User: The target is a plasmid maintenance system killer protein from Hyphomicrobiales: MIKTFKHQGLYELFYEGATAKIDKKMHARIIVRLDRLEQVASISELNLPGYDFHSLKGFKPTRYTIHVNGPWCITFEIEDGDVYNVDFEQYH
The starting nanobody is: QVQLVESGGALVQPGGSLRLSCAASGFTSPIKVARWYRQAPGKEREWVAGMVIATSYTSYEDSVKGRFTISRDDARNTVYLQMNSLKPEDTAVYYCNVYSGGRYWGQGTQVTVSS

Structure prediction before any mutation:
């Protein structure tokens, strides 16, 4: 289950279904991805088409990324099946 | 007082259908997001379906997609889960979860699919 967010726009999308902090055209794709994170039991479940799931180098604890749109990714940490510090970041 | 009450759980044969209800009362703010979860014996609680109320956007866990439908009755402040083509692996306690200025859980309703 998702336990914490770093990005308030993701928090609002997950709990309120809308936010002014993220472009509306990305909202549906983000909500689907957050619901996937809510159900995750192991990280292998995130190897889905279009997600480009992988770990980010240089982070302790390990941070993971899944792709949303263009340079935008959802990043997070996983511990014992729970998801922490969910953020919305640009990566290239 | 804020309450969520799930109902409609029953014993049903494989291939059968059930409709679960989640009745919300005592809320001062509108329900914005509703989700259904389930917990089978000896397993962790798992997400099943979700709905953004304002847009009617819905999402489903892969194993229930095409069989289950989440919906809402605007007049009754009630969220439903229509479950068709039920299988033994759908046996679980079903919980509704809503967000309305805070996250709230119901106490659950038992669904048993057995011949």
């Amino acid at each position: 289950m998702i336990k914490t967010f770093k990005h308030q726009g993701l928090y609002e999308l997950f709990y309120e279904g809308a936010t002014a902090k993220i472009d509306k055209k990305m909202h549906a794709r983000i909500i689907v991805r957050l619901d996937r994170l809510e159900q995750v039991a192991s990280i292998s479940e995130l190897n889905l088409p279009g997600y480009d799931f992988h770990s980010l180098k240089g982070f302790k604890p390990t941070r993971y990324t899944i792709h949303v749109n263009g340079p935008w990714c959802i990043t997070f940490e996983i511990e014992d099946g729970d998801v922490y510090n969910v953020d919305f970041e640009q990566y290239h | 007082q804020v309450q969520l009450v799930e109902s409609g759980g029953a014993l049903v044969q494989p291939g059968g259908s059930l409709r679960l209800s989640c009745a919300a009362s005592g809320f001062t703010s509108p329900i914005k997001v509703a989700r259904w979860y389930r917990q089978a014996p000896g397993k962790e609680r798992e997400w099943v379906a979700g709905m953004v109320i304002a847009t009617s956007y819905t999402s489903y866990e892969d194993s229930v997609k095409g069989r289950f439908t989440i919906s809402r009755d605007d007049a009754r402040n009630t969220v439903y889960l229509q479950m068709n083509s039920l299988k033994p692996e759908d046996t679980a306690v079903y919980y509704c979860n809503v967000y309305s200025g805070g996250r709230y859980w119901g106490q659950g309703t038992q669904v048993t699919v057995s011949s």
Where do they meet?

Reply: On a mostly helical target surface, including F14, Y15, E16 and the loop residue G17, plus a stretch from H27 to Q39 that carries nonpolar I31 and V32 and acidic D35 and E38. Numbering is sequential along each chain, with no antibody scheme. Every structure, gain, loss and tie here is computed rather than measured.

User: The binder's R103, in CDR3, packs against and hydrogen-bonds to target Y15, and forms a salt bridge with target E38. Would R103→I make a stronger or weaker candidate?

Reply: Much weaker, it is predicted, with no reliable pose. Isoleucine can make neither polar contact, and this starting design may depend on them.

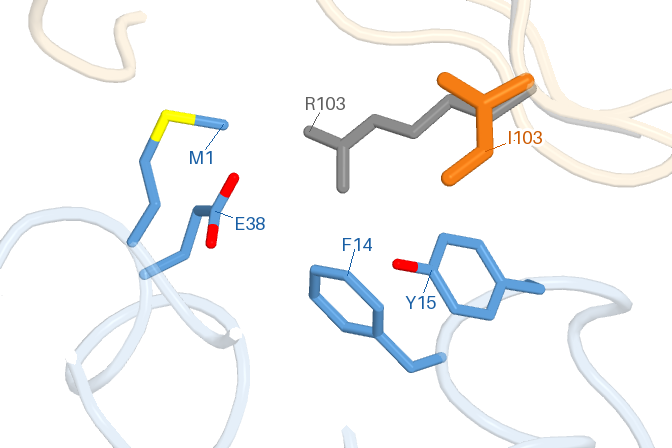
R103→I overlaid on the earlier pose near target Y15 and E38, with the old side chain gray, the new one orange and target residues blue. In every panel, a dashed line is a polar contact in that particular model; a bond that most other predictions lack is treated as absent in the text.

User: V33, in CDR1, rests against target Y15 and E16. Does V33→N bind less or more avidly than the running best?

Reply: Far less avidly, by prediction, and its placement is uncertain. A polar amide probably suits this close packing poorly.

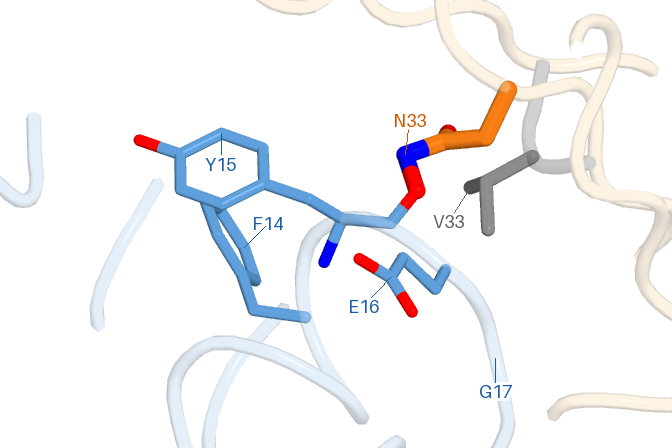
V33→N beside target Y15 and E16.

User: Back at R103, with its links to target Y15 and E38, is binding preserved, improved or reduced following R103→G?

Reply: Sharply reduced in the model, which finds no dependable pose. Glycine presumably forfeits the packing as well as the polar contacts.

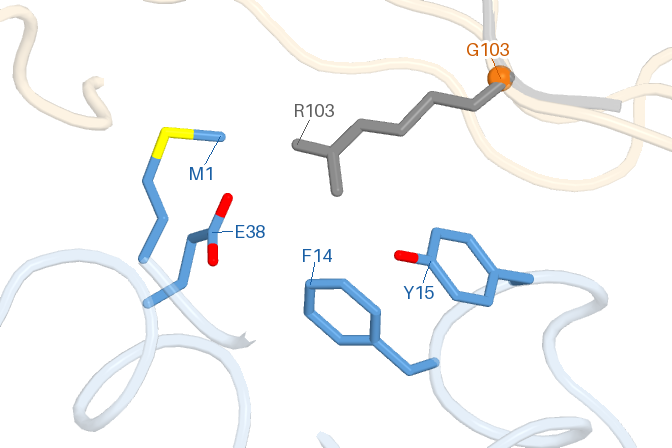
R103→G overlaid on the earlier pose near target Y15 and E38.

User: In CDR2, V52 touches target G17, and Y57 lies against target I31 and V32. With V52→I, Y57→E and R103→S together, would the binder hold on more firmly?

Reply: No, much less firmly, the prediction says, and no pose is trustworthy. Putting a charge against nonpolar residues may hurt, but the edits cannot be judged separately.

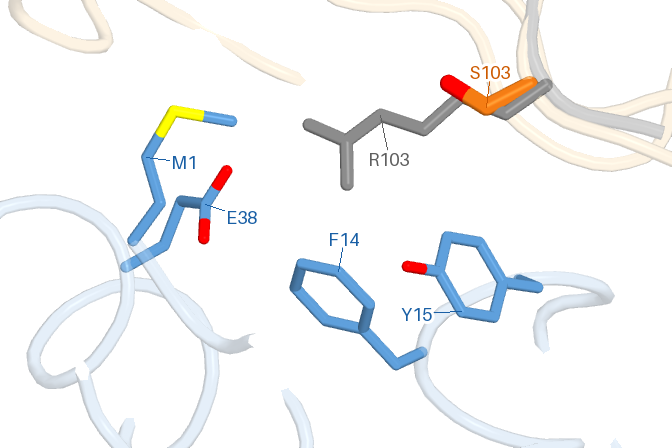
R103→S overlaid on the earlier pose near target Y15 and E38.

User: Y99, in CDR3, packs against target Y15 and E16. Might Y99→I be expected to bind more poorly?

Reply: Yes, poorer binding is expected, with no settled pose. A flat ring probably covers this surface better than a branched chain. The starting design remains the running best.

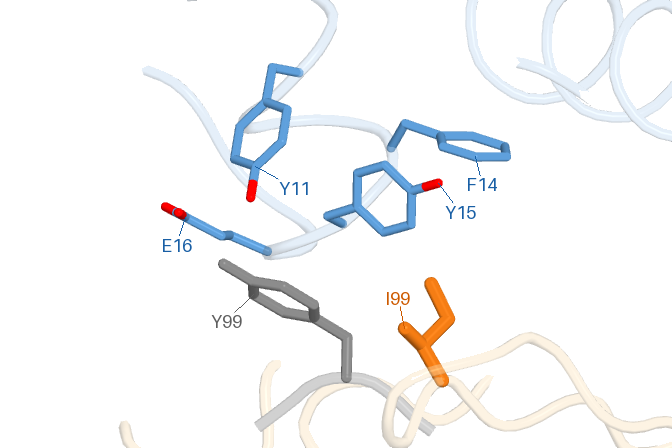
Y99→I beside target Y15 and E16.

User: In CDR1, S29 makes no lasting contact, while K32 packs and forms a salt bridge with target E16. How do S29→F, K32→T and Y99→F together alter recognition?

Reply: Predicted recognition improves, and this becomes the running best. T32 touches target E16 and hydrogen-bonds to the backbone of target Y15, F99 keeps the ring's packing, and F29 has no stable contact. The binder's R35 loses its salt bridge with target D35. Trading a flexible lysine for a short backbone-bonding residue may help, but no single edit can take the credit.

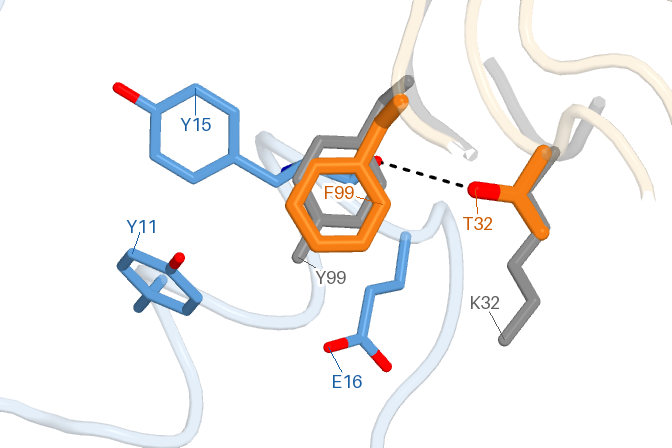
Y99→F and K32→T beside target Y11, Y15 and E16.

User: T55, in CDR2, has no consistent target contact. Would T55→I make a stronger or weaker candidate?

Reply: Stronger, the model suggests, so it is carried forward. I55 reaches target A28 and I31, likely burying more nonpolar surface. Elsewhere, binder V52 gains contact with target I31, and binder R35 regains its salt bridge. Binder T32 swaps its earlier contacts for a hydrogen bond to the backbone of target E16, and binder R103 loses its hydrogen bond to target Y15.

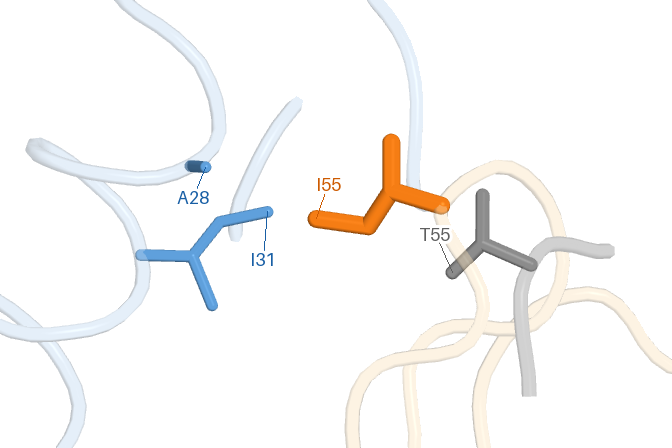
T55→I beside target A28 and I31.

User: V33 still sits against target Y15 and E16. Does V33→L bind less or more avidly than the running best?

Reply: Much less avidly, as modelled. The pose shifts, L33 meets target F14 instead, and binder T32 and R35 lose their hydrogen bonds to the target backbone. Given the asparagine result, this spot seems to need both valine's compact shape and its nonpolar character.

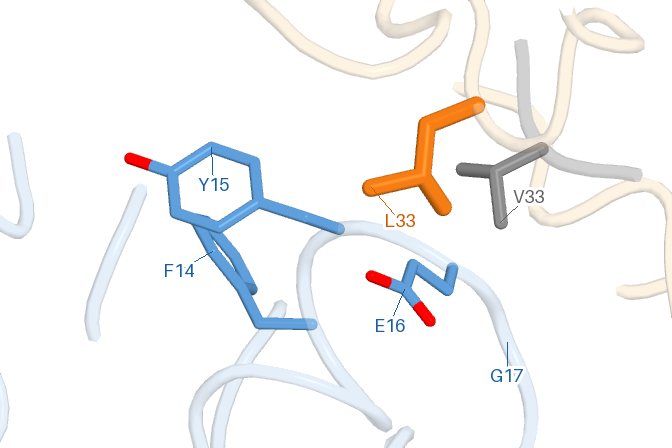
V33→L beside target F14, Y15 and E16.

User: V52 now touches target G17 and I31. Is binding preserved, improved or reduced following V52→I alone?

Reply: Predicted binding is greatly reduced, and no convincing pose emerges. Glycine lets a partner approach closely, so there may be no room for another carbon.

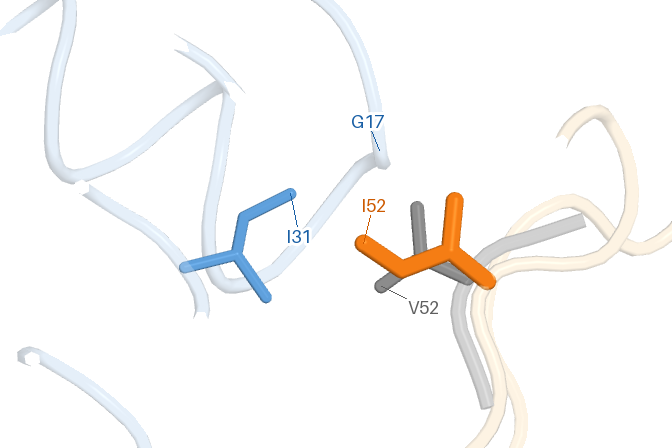
V52→I overlaid on the earlier pose near target G17 and I31.

User: R103 now only packs against target Y15. With R103→L, would the binder hold on more firmly?

Reply: No, about as firmly as before, by prediction, so the running best keeps arginine. L103 also packs against target Y15, which may be all this position now needs to do. The earlier replacements were in a different background, so leucine's shape could matter too.

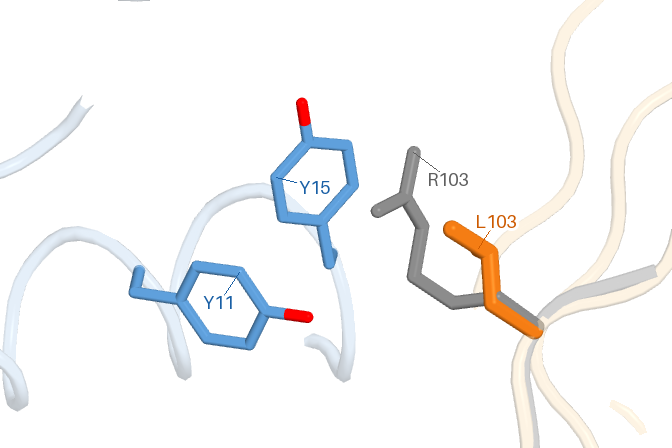
R103→L beside target Y11 and Y15.

User: The binder's R35, in CDR1, packs against target F14, hydrogen-bonds to its backbone and forms a salt bridge with target D35. Might R35→Q be expected to bind more poorly?

Reply: Yes, far poorer binding is expected, with no credible pose. Shorter and uncharged, glutamine probably cannot link both target residues.

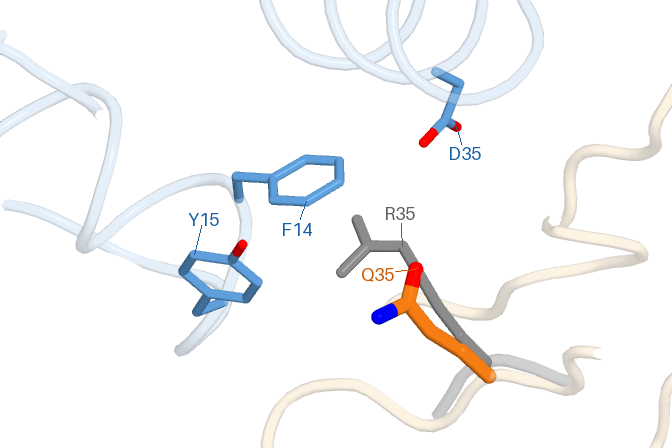
R35→Q overlaid on the earlier pose near target F14 and D35.

User: S59, in CDR2, hydrogen-bonds to target D35. How does S59→E alter recognition?

Reply: Predicted recognition worsens greatly, leaving the pose unresolved. A small hydrogen-bond donor gives way to a larger acid, which likely repels the aspartate.

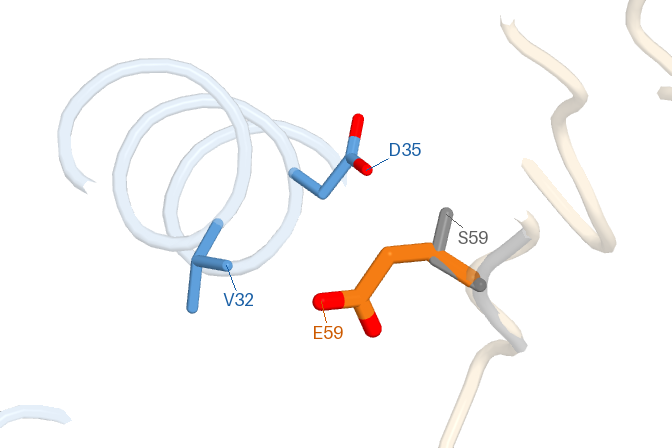
S59→E overlaid on the earlier pose near target V32 and D35.

User: Returning to the binder's R35, which links target F14 and D35, would R35→W make a stronger or weaker candidate?

Reply: Weaker, it is predicted. In a different pose, W35 packs against and hydrogen-bonds to target D35 but no longer touches target F14. The indole apparently replaces only part of what arginine does.

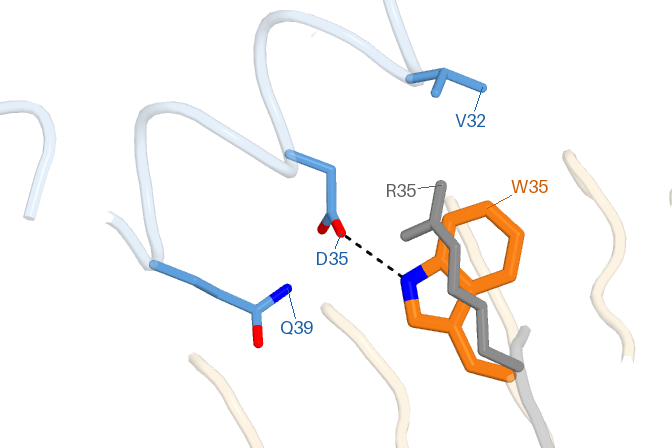
R35→W near target V32, D35 and Q39, with the old binder overlaid.

User: Consider V33→M, R35→W and Y57→V together. V33 and R35 contact the target as before, while Y57 covers target I31 and V32 and now hydrogen-bonds to target D35. Is binding less or more avid than for the running best?

Reply: Far less avid in the model, with no reliable placement. Tryptophan is already unfavorable alone, and crowding at binder position 33 or losing the tyrosine ring may add to the cost.

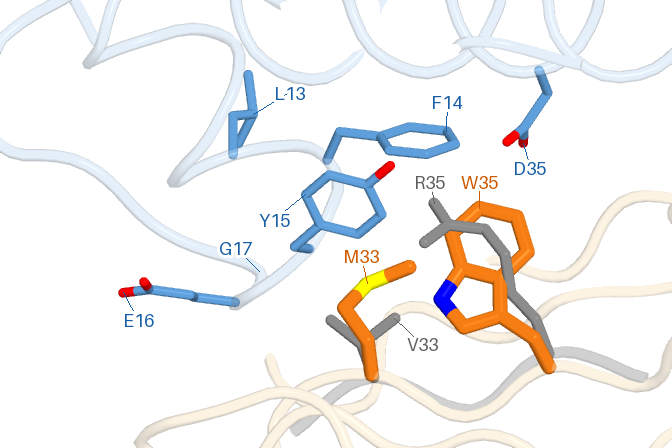
R35→W and V33→M overlaid on the earlier pose near target F14, Y15, E16 and D35.

User: I55 touches target A28 and I31. Is binding preserved, improved or reduced following I55→M?

Reply: Improved, by prediction, making this the running best. M55 keeps both contacts and adds target H27, probably because its longer, flexible chain reaches further along the helix.

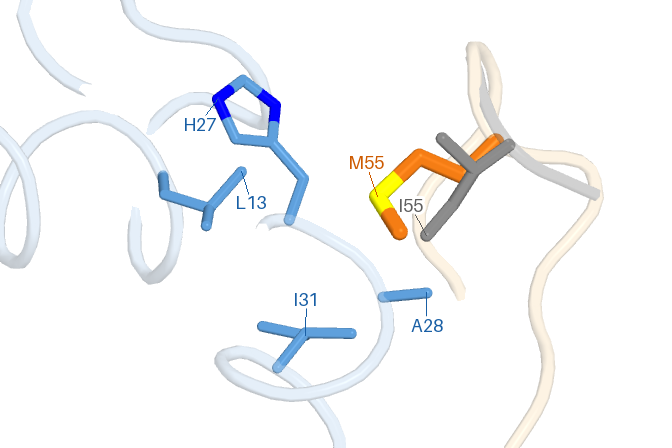
I55→M beside target H27, A28 and I31.

User: V52, M55 and Y57 all touch target I31, and Y57 hydrogen-bonds to target D35. With V52→I, M55→I and Y57→F, would the binder hold on more firmly?

Reply: No, predicted binding is much looser, and the pose is uncertain. The first edit is already costly alone and the second undoes a gain, so this says little about the tyrosine's hydroxyl.

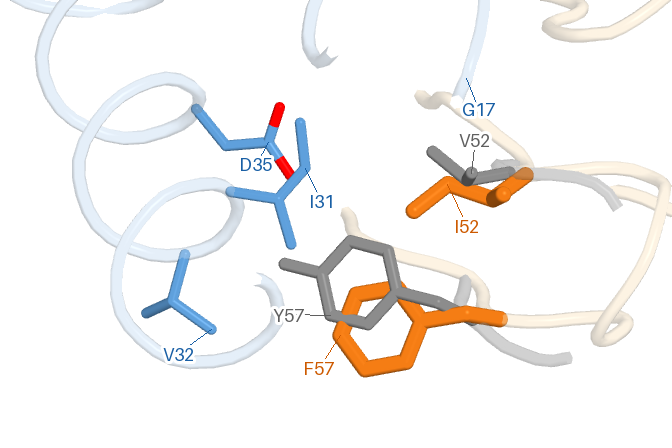
V52→I and Y57→F overlaid on the earlier pose near target G17, I31, V32 and D35.

User: The binder's R35 still spans target F14 and D35. Might R35→L be expected to bind more poorly?

Reply: Yes, much poorer binding is expected. The binder docks differently, with L35 only grazing target A28 and I31. Leucine offers neither charge nor a hydrogen-bond donor, which likely explains the lost anchor.

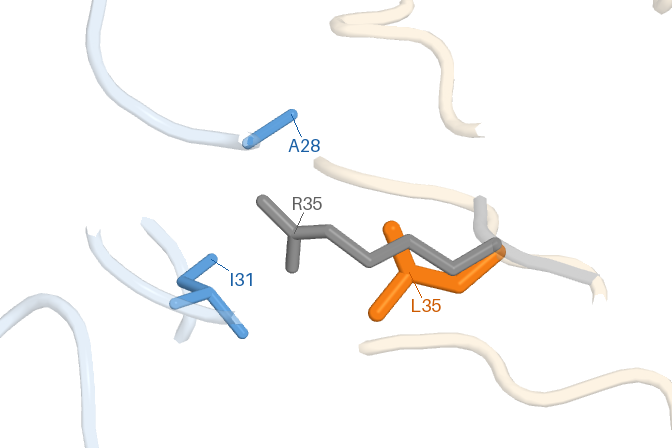
R35→L near target A28 and I31, with the old binder overlaid.

User: Which design is best overall?

Reply: The one carrying S29→F, K32→T, T55→M and Y99→F. It has a confidently modelled interface and is predicted to bind far better than the start.
Its sequence is: QVQLVESGGALVQPGGSLRLSCAASGFTFPITVARWYRQAPGKEREWVAGMVIAMSYTSYEDSVKGRFTISRDDARNTVYLQMNSLKPEDTAVYYCNVFSGGRYWGQGTQVTVSS

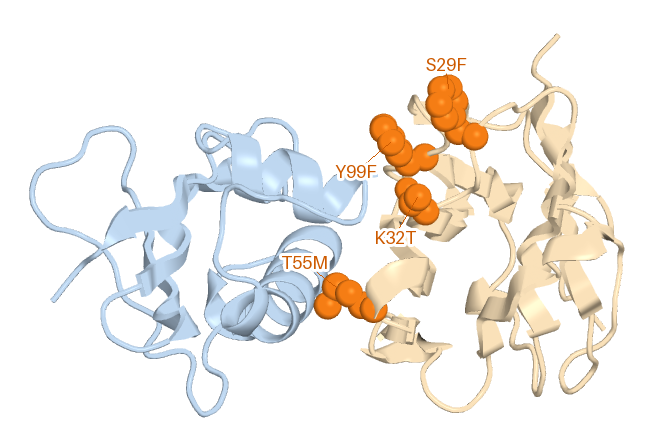
The final complex, with the target pale blue, the binder pale orange and side chains that differ from the start as orange spheres.

User: What does this target want from a binder?

Reply: The predictions favor hydrogen-bond donors around target D35: binder R35, which adds a salt bridge and also holds target F14, along with S59 and Y57. They favor compact valines at binder positions 33 and 52, an aromatic ring at 99 against target Y15 and E16, and a long nonpolar chain at 55 against target H27, A28 and I31.

Binder T32 bonds to the target backbone, though its benefit is not isolated, and position 103 accepts arginine or leucine once it only packs against target Y15. The framework residues Y37, W47 and D62 contact target E38, Q39 and R36 respectively, but are untested.

The predictions argue against replacing the binder's R35, enlarging either valine, making position 33 polar, or placing an acid beside target D35.